Student: Our target is a polyketide cyclase from Actinomycetes, with this sequence: MARIKEVSDDVIIAVDPSIAYENVSDVTQMPRWSPENTGAEIDASERPQASSKAYVGMTFVGSNARSGFRWHTRCEVTEADPGRKFTFRVREYGFGKPILKVPVATWSYSFEPVEGGCKVTETWTDDRRWPDAVAAVFDRIVTGKTGFAQFQQGNIRRTLEGLKAELER
The starting binder is a nanobody, numbered sequentially along the chain shown: EVQLQESGGGLVQAGGSLRLSCAASGRTFDIFLMGWFRQAPGKEREFVAEIVWILGNTYYADSVKGRFTISRDNAKNTVYLQMNSLKPEDTAVYYCAAVTWSSLEPYYWGQGTQVTVSS

Modelled complex:
């Protein structure tokens, strides 16, 4: 059985799509609604223009925690379409800092005007590449129900409900 | 599923040395990152050191640079933390952690081993 590689969920938030986009695309604000993100720092090489708005190619380091363990990810924005789409890819991973370059995941947010406000859809995509040496055996060993797809489904739900609660205050 | 078991802790005088071990067992073939964390009484768990399994790249917390060395033995699925020039501030429970290709986050950690450094 193939691994689930993409999960998504949505919520309707009573704000204009442009407002939802502006909050979500400010990566330093993720702790306000993310269950695991504890902060983000835009890379120094991304010298800011007069605006702090996200742009395609912008990189940042996210700080994360769960159960007392911390890890860090370096991410690159790949879509930044105001009021419509915000996407970033996790490119590097490490405990103390991002030290391993490996495709990990893509996070994407879409914003759609609907009756009552904005429908925000959050999508997680598993970008990991399996080592060739273990591929056939790996499929049989790791393709039971993966807690990770189900775990990310729960994280998406919690993030969207947190975002709704935060933005509708 | 991966199990991690730390060992090698104990009581040592300041200036002394200890070597911690973390043996991985179970479905270990897709581990790509391992590291050490520590937690002193009443404090939050903090990062100590990490090693990329295949490439061998390492990184250390500032508080242990030059005193601690992380290493690995691929044949034994074991990572080590050589702790030299120990200080009372190094007193903590030390935890090993691992991340696998089948996991995007650190889902695996051991039960910890106590290190006590006396003055």
């Amino acid at each position: 059985m193939a691994r689930i590689k993409e999960v998504s969920d949505d919520v309707i938030i009573a704000v204009d799509p442009s407002i939802a986009y502006e909050n979500v695309s400010d990566v330093t604000q993720m702790p306000r609604w993310s269950p695991e993100n504890t902060g983000a720092e835009i890379d120094a090489s991304e010298r800011p223009q007069a605006s702090s708005k996200a742009y395609v190619g912008m990189t940042f380091v996210g700080s994360n925690a769960r159960s007392g363990f911390r890890w860090h990810t370096r991410c690159e924005v790949t879509e930044a379409d105001p009021g419509r789409k915000f996407t970033f890819r996790v490119r590097e991973y490490g405990f103390g800092k991002p030290i391993l370059k490996v495709p990990v995941a893509t996070w994407s947010y879409s914003f759609e005007p609907v009756e009552g406000g904005c429908k925000v859809t959050e999508t997680w995509t598993d970008d990991r590449r399996w080592p060739d040496a273990v591929a056939a055996v790996f499929d049989r060993i790791v393709t039971g129900k993966t807690g990770f797809a189900q775990f990310q489904q729960g994280n998406i739900r919690r993030t969207l409900e947190g975002l709704k609660a935060e933005l509708e205050r | 599923e991966v199990q991690l078991q730390e060992s090698g802790g104990g009581l040592v005088q300041a200036g002394g040395s200890l070597r911690l071990s973390c043996a991985a067992s179970g479905r270990t073939f897709d581990i790509f990152l391992m590291g050490w964390f520590r937690q002193a009484p009443g404090k939050e768990r903090e990062f100590v050191a990490e090693i990329v399994w295949i490439l061998g790249n390492t990184y250390y917390a500032d508080s242990v640079k030059g005193r601690f060395t992380i290493s690995r033995d691929n044949a034994k699925n074991t990572v080590y933390l050589q702790m030299n020039s120990l200080k009372p501030e190094d007193t903590a429970v030390y935890y090993c952690a691992a991340v696998t290709w089948s996991s995007l986050e650190p889902y695996y950690w051991g039960q910890g081993t106590q290190v006590t450094v006396s003055s």
How does it sit on the target?

Tutor: In the model, CDR3 does much of the work. Binder Tyr107 and Glu105 meet target Arg66, with a hydrogen bond and a salt bridge respectively, while Trp101 packs on target Val102 and Trp130. From CDR2, Glu50 hydrogen-bonds to the backbone of target Phe95, Gly96 and Lys97. CDR1 adds Leu33 over target Tyr93 to Phe95, and Phe32 on target Leu100. Everything here, structures and outcomes alike, is computed; no experiment has tested any of it.

Student: Start with CDR3. Give a verdict on Tyr107→Arg: tighter, looser, or same binding?

Tutor: About the same, by prediction, so the baseline stays. Tyr107 hydrogen-bonds to target Arg66 and packs on it, Phe148 and Phe151. Arg107 holds no steady contact, perhaps because it shares Arg66's positive charge. Binder Arg45 also loses its hydrogen bond to the backbone of target Ser67. The contacts don't explain why so little changes overall.

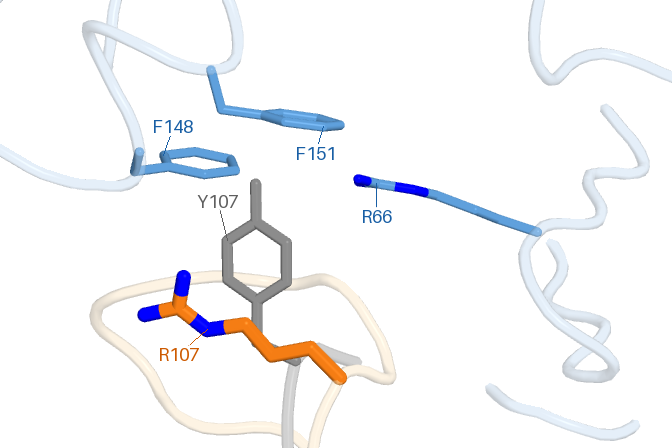
Tyr107→Arg beside target Arg66, Phe148 and Phe151, with the old side chain gray, the new one orange and the target's residues blue. Only one of the repeated predictions is pictured each time, with dashes for its possible hydrogen bonds; the text goes by what most predictions agree on, which may be fewer bonds.

Student: Next, a triple mutant: Glu50→Asn in CDR2 with Trp101→Tyr and Pro106→Trp in CDR3. Should I prioritize it when choosing which binders to make?

Tutor: No, deprioritize it; predicted binding falls sharply, and the baseline stands. The model finds no reliable pose, so there are no new contacts to read. At stake are Glu50's backbone hydrogen bonds, Trp101's packing and Pro106's contacts with target Trp71 and Phe95. Asn is shorter and uncharged, which may weaken the Glu50 anchor, but the three swaps can't be separated.

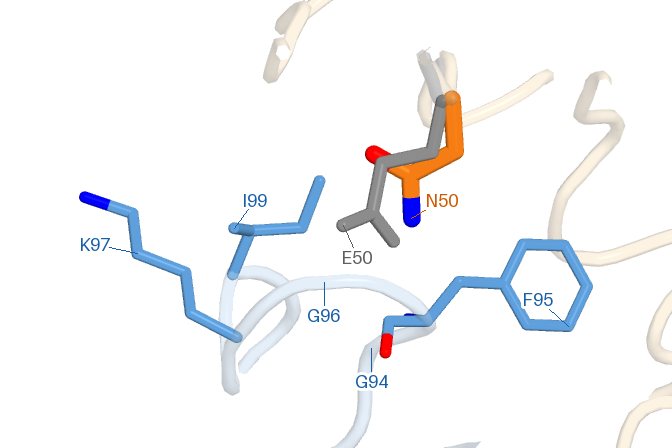
Glu50→Asn, laid onto the earlier design's pose, near target Gly94, Phe95, Gly96, Lys97 and Ile99.

Student: Does Leu33→Met/Trp101→Glu/Tyr107→Phe strengthen the binding of the binder to the target?

Tutor: No, it is predicted to stay about the same, and the baseline is unchanged. Met33 keeps target Gly94 and Phe95 and trades Tyr93 for Ile99. Glu101 gives up Val102 and Trp130 but packs on Arg128, and its backbone still hydrogen-bonds there. Phe107 leaves Arg66 for target Phe69, Trp71 and Phe95. Gains and losses may cancel, though the mutant can't show which swap does what.

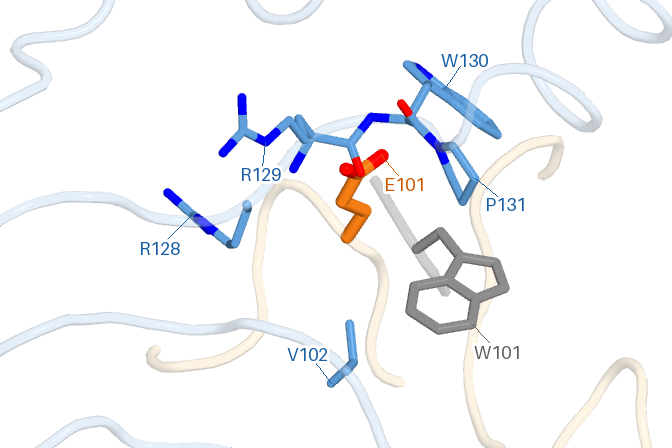
Trp101→Glu near target Val102, Arg128, Arg129, Trp130 and Pro131.

Student: If the binder carried Ser103→Asp/Glu105→Asp/Pro106→Arg, all in CDR3, would its binding to the target get stronger?

Tutor: No, the prediction is much weaker binding, again without a dependable pose. The baseline holds. Ser103 makes only slight contact, but Glu105 has its salt bridge with target Arg66, and Pro106 sits on Trp71 and Phe95. One possible reason is that a charged Arg106 suits those aromatic neighbors poorly. No single swap can be blamed.

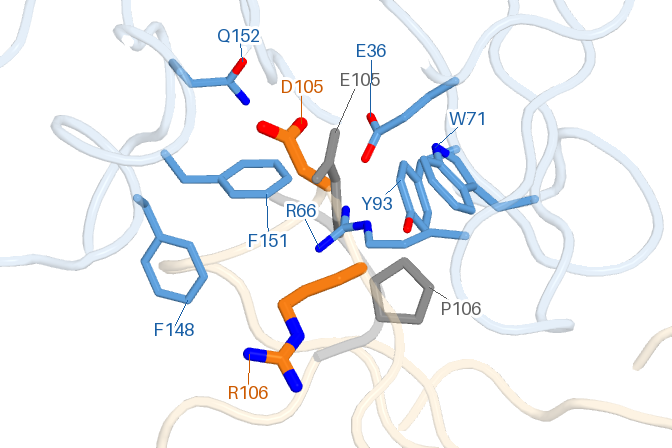
Glu105→Asp and Pro106→Arg, laid onto the earlier design's pose, near target Glu36, Arg66, Trp71 and Tyr93.

Student: Can you tell me whether Leu33→Phe/Gly35→Ser/Glu50→Phe improves or worsens binding to the target?

Tutor: Worsens it, by a large predicted margin, so we keep the baseline. The modelled complex isn't trustworthy enough to give contacts. Phe50 has no polar side-chain group to replace Glu50's hydrogen bonds to the target backbone, a likely cost. Phe33 is bulkier than Leu where the binder meets target Tyr93, Gly94 and Phe95, while Gly35 only grazes Phe95. The blame remains shared.

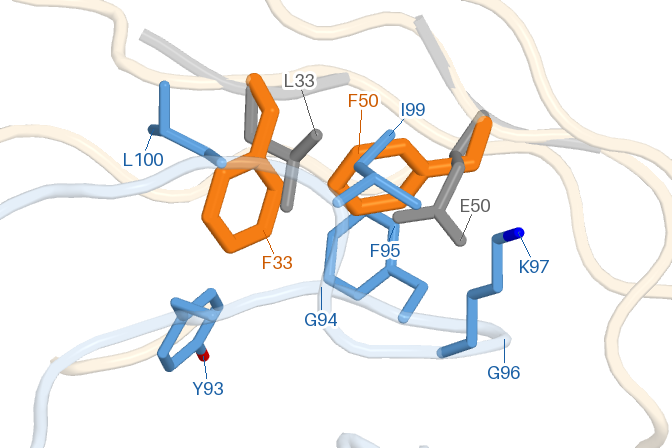
Leu33→Phe and Glu50→Phe, laid onto the earlier design's pose, near target Tyr93, Phe95, Lys97 and Ile99.

Student: Rate Arg27→Trp/Asn57→Trp/Glu105→Ala, which spans all three CDRs: helps, hurts, or neutral?

Tutor: Hurts, and badly, according to the model; the baseline survives. No credible pose emerges. Arg27 packs on target Val142, and Asn57 lies at the edge near Ile99. Ala105 can't form Glu105's salt bridge with target Arg66, which may contribute, but two bulky Trp swaps arrive at the same time.

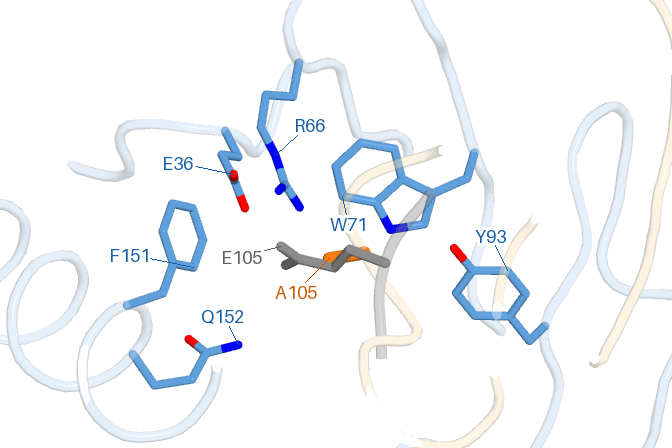
Glu105→Ala, laid onto the earlier design's pose, near target Glu36, Arg66, Trp71 and Phe151.

Student: Give a verdict on Ile54→Asn/Ser103→Asp/Pro106→Arg: tighter, looser, or same binding?

Tutor: Much looser, by prediction, and the baseline stays put. Ile54, in CDR2, has no steady target contact and Ser103 has little, so Pro106, against target Trp71 and Phe95, has the most to lose. Putting a charge there may be unfavorable. That is only an inference, since the model again offers no pose to rely on.

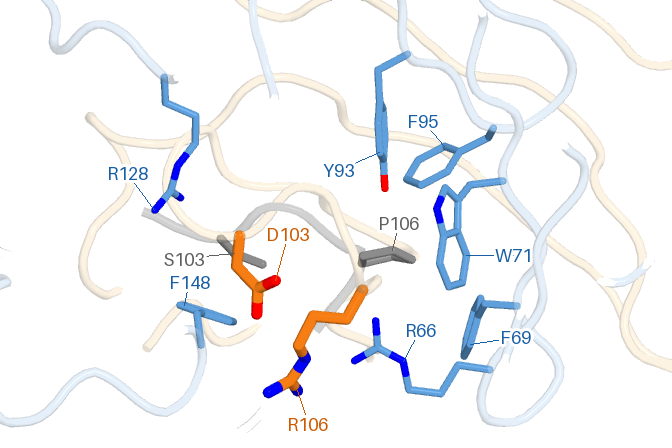
Ser103→Asp and Pro106→Arg, laid onto the earlier design's pose, near target Arg66, Trp71, Phe95 and Arg128.

Student: Now Tyr107→Phe by itself. Should I prioritize it?

Tutor: Yes, prioritize it; binding is predicted to rise, and this becomes the new baseline. Tyr107's hydrogen bond to target Arg66 goes, but Phe107 packs on target Phe69, Trp71, Tyr93 and Phe95. A fully nonpolar ring probably suits that aromatic cluster. Neighboring Pro106 loses its packing on Trp71 and Phe95, yet the net result is a gain, and here one swap earns it.

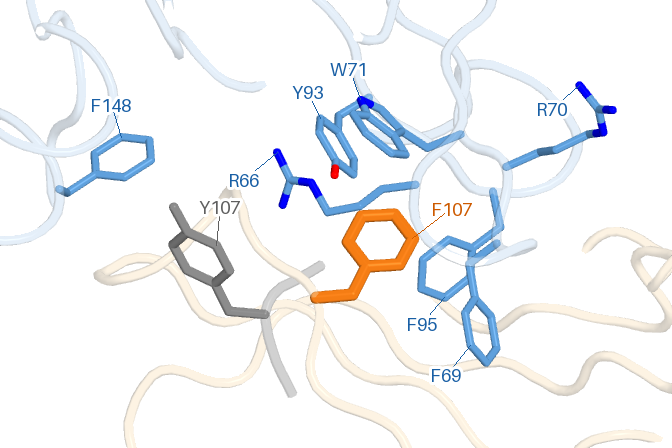
Tyr107→Phe near target Arg66, Phe69, Trp71, Tyr93 and Phe95.

Student: From that baseline, does Val52→Leu/Pro106→Ser/Phe107→Thr strengthen the binding?

Tutor: No, binding is predicted to get far weaker, so the baseline remains. Val52, in CDR2, packs on target Ile99 and Leu100, and Pro106 now only skims Arg66. Thr107 has no aromatic ring to offer the cluster Phe107 covers, a plausible cause. With no firm pose and three swaps together, it stays a guess.

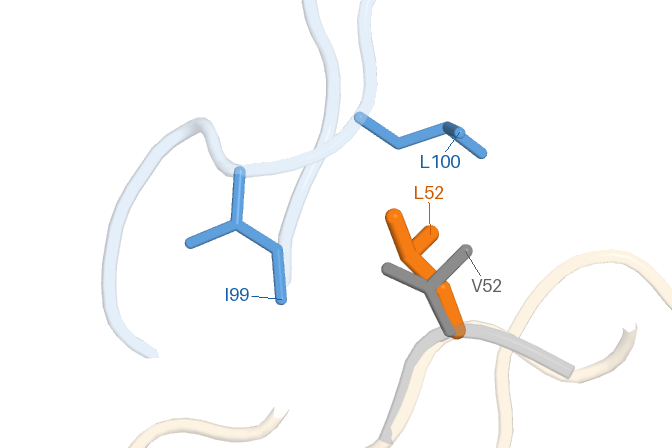
Val52→Leu, laid onto the earlier design's pose, near target Ile99 and Leu100.

Student: If the binder carried Met34→Ile/Glu105→Asp/Phe107→Ile, would its binding get stronger?

Tutor: No, it would weaken instead, the model predicts, and the baseline is kept. This time there is a pose to read. Asp105 keeps the salt bridge with target Arg66 but loses packing on Trp71 and Phe148. Ile107 drops the whole aromatic cluster and only brushes Arg66. Less packing from smaller side chains probably matters; residue 34 hardly meets the target either way.

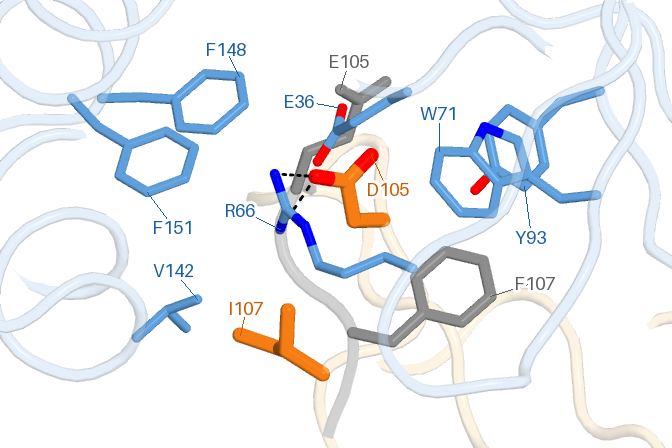
Glu105→Asp and Phe107→Ile near target Glu36, Arg66, Trp71, Tyr93 and Phe148.

Student: Can you tell me whether Asp30→Val/Val99→Ile/Ser103→Tyr improves or worsens binding?

Tutor: Worsens it, in the prediction, and the baseline is retained. The new side chains do find partners: Val30 packs on target Phe138 and Val142, and Tyr103 on Phe148. But Ile99 keeps Phe95 and loses Tyr93, Leu33 also loses Tyr93, Trp101 loses its backbone hydrogen bond to Arg128, and Leu104 leaves Arg128. The new contacts may cost more at the center than they add at the edge.

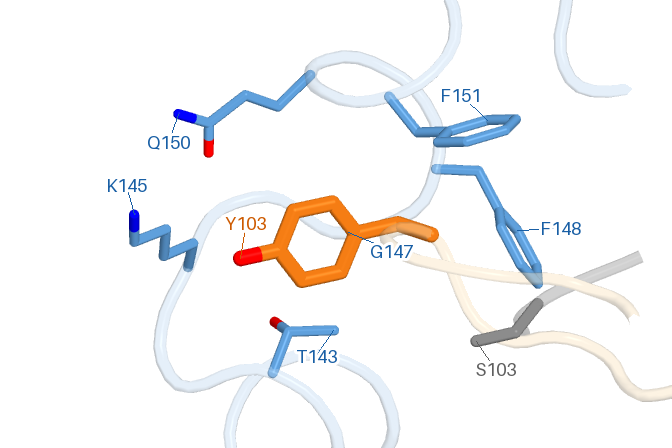
Ser103→Tyr, with the old binder laid onto the new pose, near target Lys145, Phe148 and Phe151.

Student: Rate Arg27→Pro/Phe32→Arg/Trp101→Tyr: helps, hurts, or neutral?

Tutor: Helps, the model says, and all three swaps carry forward into the new baseline. Pro27 gives up only faint contacts. Arg32 packs on target Leu100 just as Phe32 did. Tyr101 keeps Val102, Arg128, Trp130 and its hydrogen bonds, shedding some packing on Arg129 and Pro131. Leu33 gains Ile99. These contacts don't clearly explain the improvement, nor say which swap brings it.

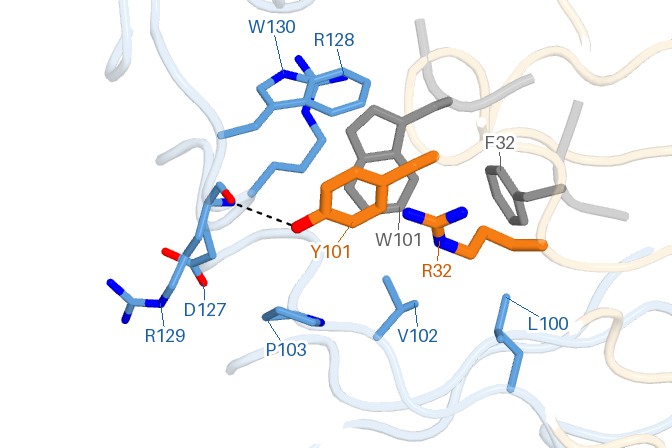
Phe32→Arg and Trp101→Tyr near target Leu100, Val102, Arg128, Arg129 and Trp130.

Student: Give a verdict on Tyr101→Phe alone: tighter, looser, or same?

Tutor: Same, or close to it, by prediction; the baseline keeps Tyr101. Phe101 loses the side-chain hydrogen bond to the backbone of target Arg129 and the backbone one to Arg128. It still packs on Val102, Arg128 and Trp130, and adds Arg129. The retained aromatic packing may make up the difference.

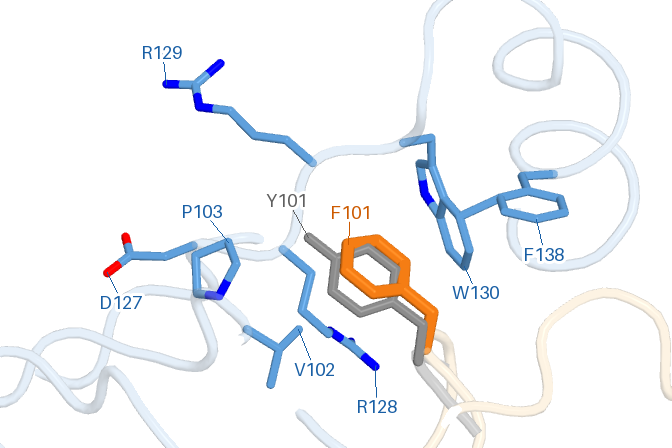
Tyr101→Phe near target Val102, Arg128, Arg129 and Trp130.

Student: Should I prioritize Ala98→Gly/Ser102→Ala/Glu105→Tyr, all in CDR3?

Tutor: Yes, prioritize it; predicted binding rises, and the trio joins the baseline. Glu105 sits near target Glu36, a like charge, and contacts only Trp71. Tyr105 packs on Arg66, Phe69, Trp71 and Phe151, so a better aromatic match is a fair inference. Ala102 keeps its backbone hydrogen bond to Arg128, and Gly98 changes little. Elsewhere, Phe37 and Arg45 lose Phe69 while Pro106 gains it. The credit is still shared.

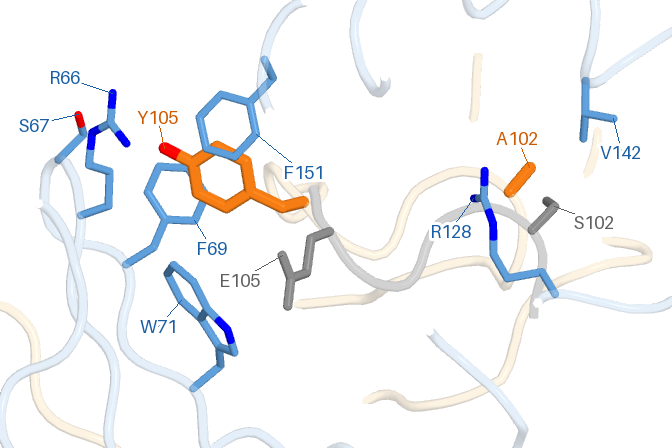
Ser102→Ala and Glu105→Tyr near target Arg66, Phe69, Trp71, Arg128 and Phe151.

Student: Does Asp30→Trp/Gly35→Arg/Tyr101→Arg strengthen the binding?

Tutor: No, it is predicted to become much weaker, with no convincing pose, and the baseline stands. Asp30 hydrogen-bonds to target Trp130 and packs on Phe138. Tyr101 packs on Val102, Arg128 and Trp130. Arg101 would bring positive charge next to target Arg128 and Arg129, a likely problem, though bulky swaps at 30 and 35 cloud the picture.

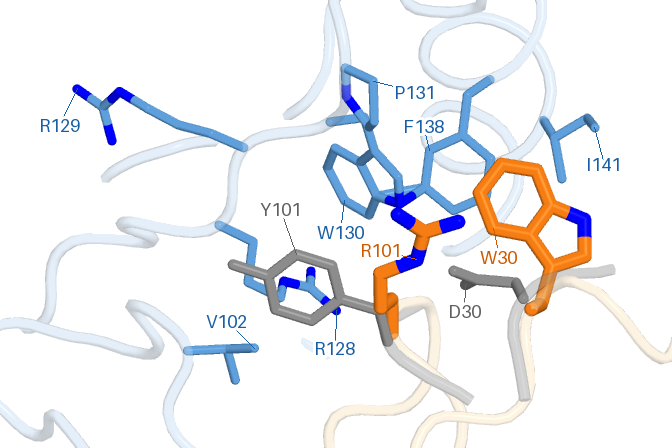
Asp30→Trp and Tyr101→Arg, laid onto the earlier design's pose, near target Arg128, Arg129, Trp130 and Phe138.

Student: And if the binder carried Arg32→Phe, undoing one earlier swap, would binding get stronger?

Tutor: No, the prediction is that it would weaken, so Arg32 stays. Both side chains pack on target Leu100, so the direct contact doesn't explain it. Around target Ile99, though, Leu33 and Tyr59 lose packing, and Asn57 swaps a hydrogen bond to its backbone for packing. Those losses may outweigh the contacts Phe37 and Arg45 regain with Phe69.

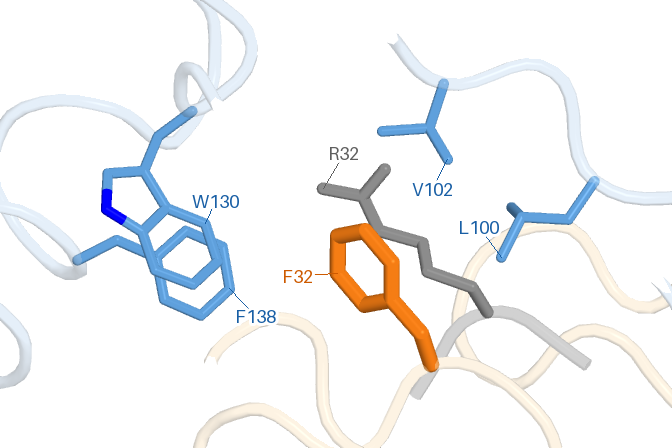
Arg32→Phe near target Leu100, Val102, Trp130 and Phe138.

Student: So where does that leave us?

Tutor: The best design is the baseline carrying Arg27→Pro, Phe32→Arg, Ala98→Gly, Trp101→Tyr, Ser102→Ala, Glu105→Tyr and Tyr107→Phe. It is predicted to bind far better than the start: EVQLQESGGGLVQAGGSLRLSCAASGPTFDIRLMGWFRQAPGKEREFVAEIVWILGNTYYADSVKGRFTISRDNAKNTVYLQMNSLKPEDTAVYYCAGVTYASLYPFYWGQGTQVTVSS

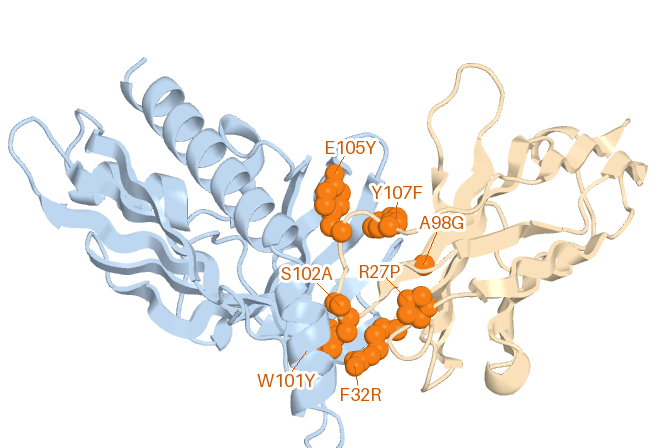
The whole final complex, with the target pale blue, the binder pale orange and the side chains that differ from the start shown as orange spheres.

Student: What does this target want from a binder?

Tutor: The predictions favor aromatic side chains in CDR3 against target Phe69, Trp71, Tyr93 and Phe95. Phe107 is the clearest case, beating Tyr on its own; Thr and Ile there appear only in losing mutants. Tyr105 looks good, but it arrived in company. At 101, Tyr and Phe are interchangeable, while Arg appears only in a failed combination.

In CDR1, Arg32 beats Phe directly, for reasons the contacts only hint at. Keep Leu33, though Met sits in a neutral mutant. In CDR2, keep Glu50 for the exposed backbone of target Phe95 to Lys97; Asn and Phe both appear in collapses. Keep Pro106 too, since Trp, Arg and Ser all coincide with failures.

Be wary of bulky or charged swaps stacked together at the center. Those lessons come from combinations, so each deserves a single-swap check before anyone leans on it.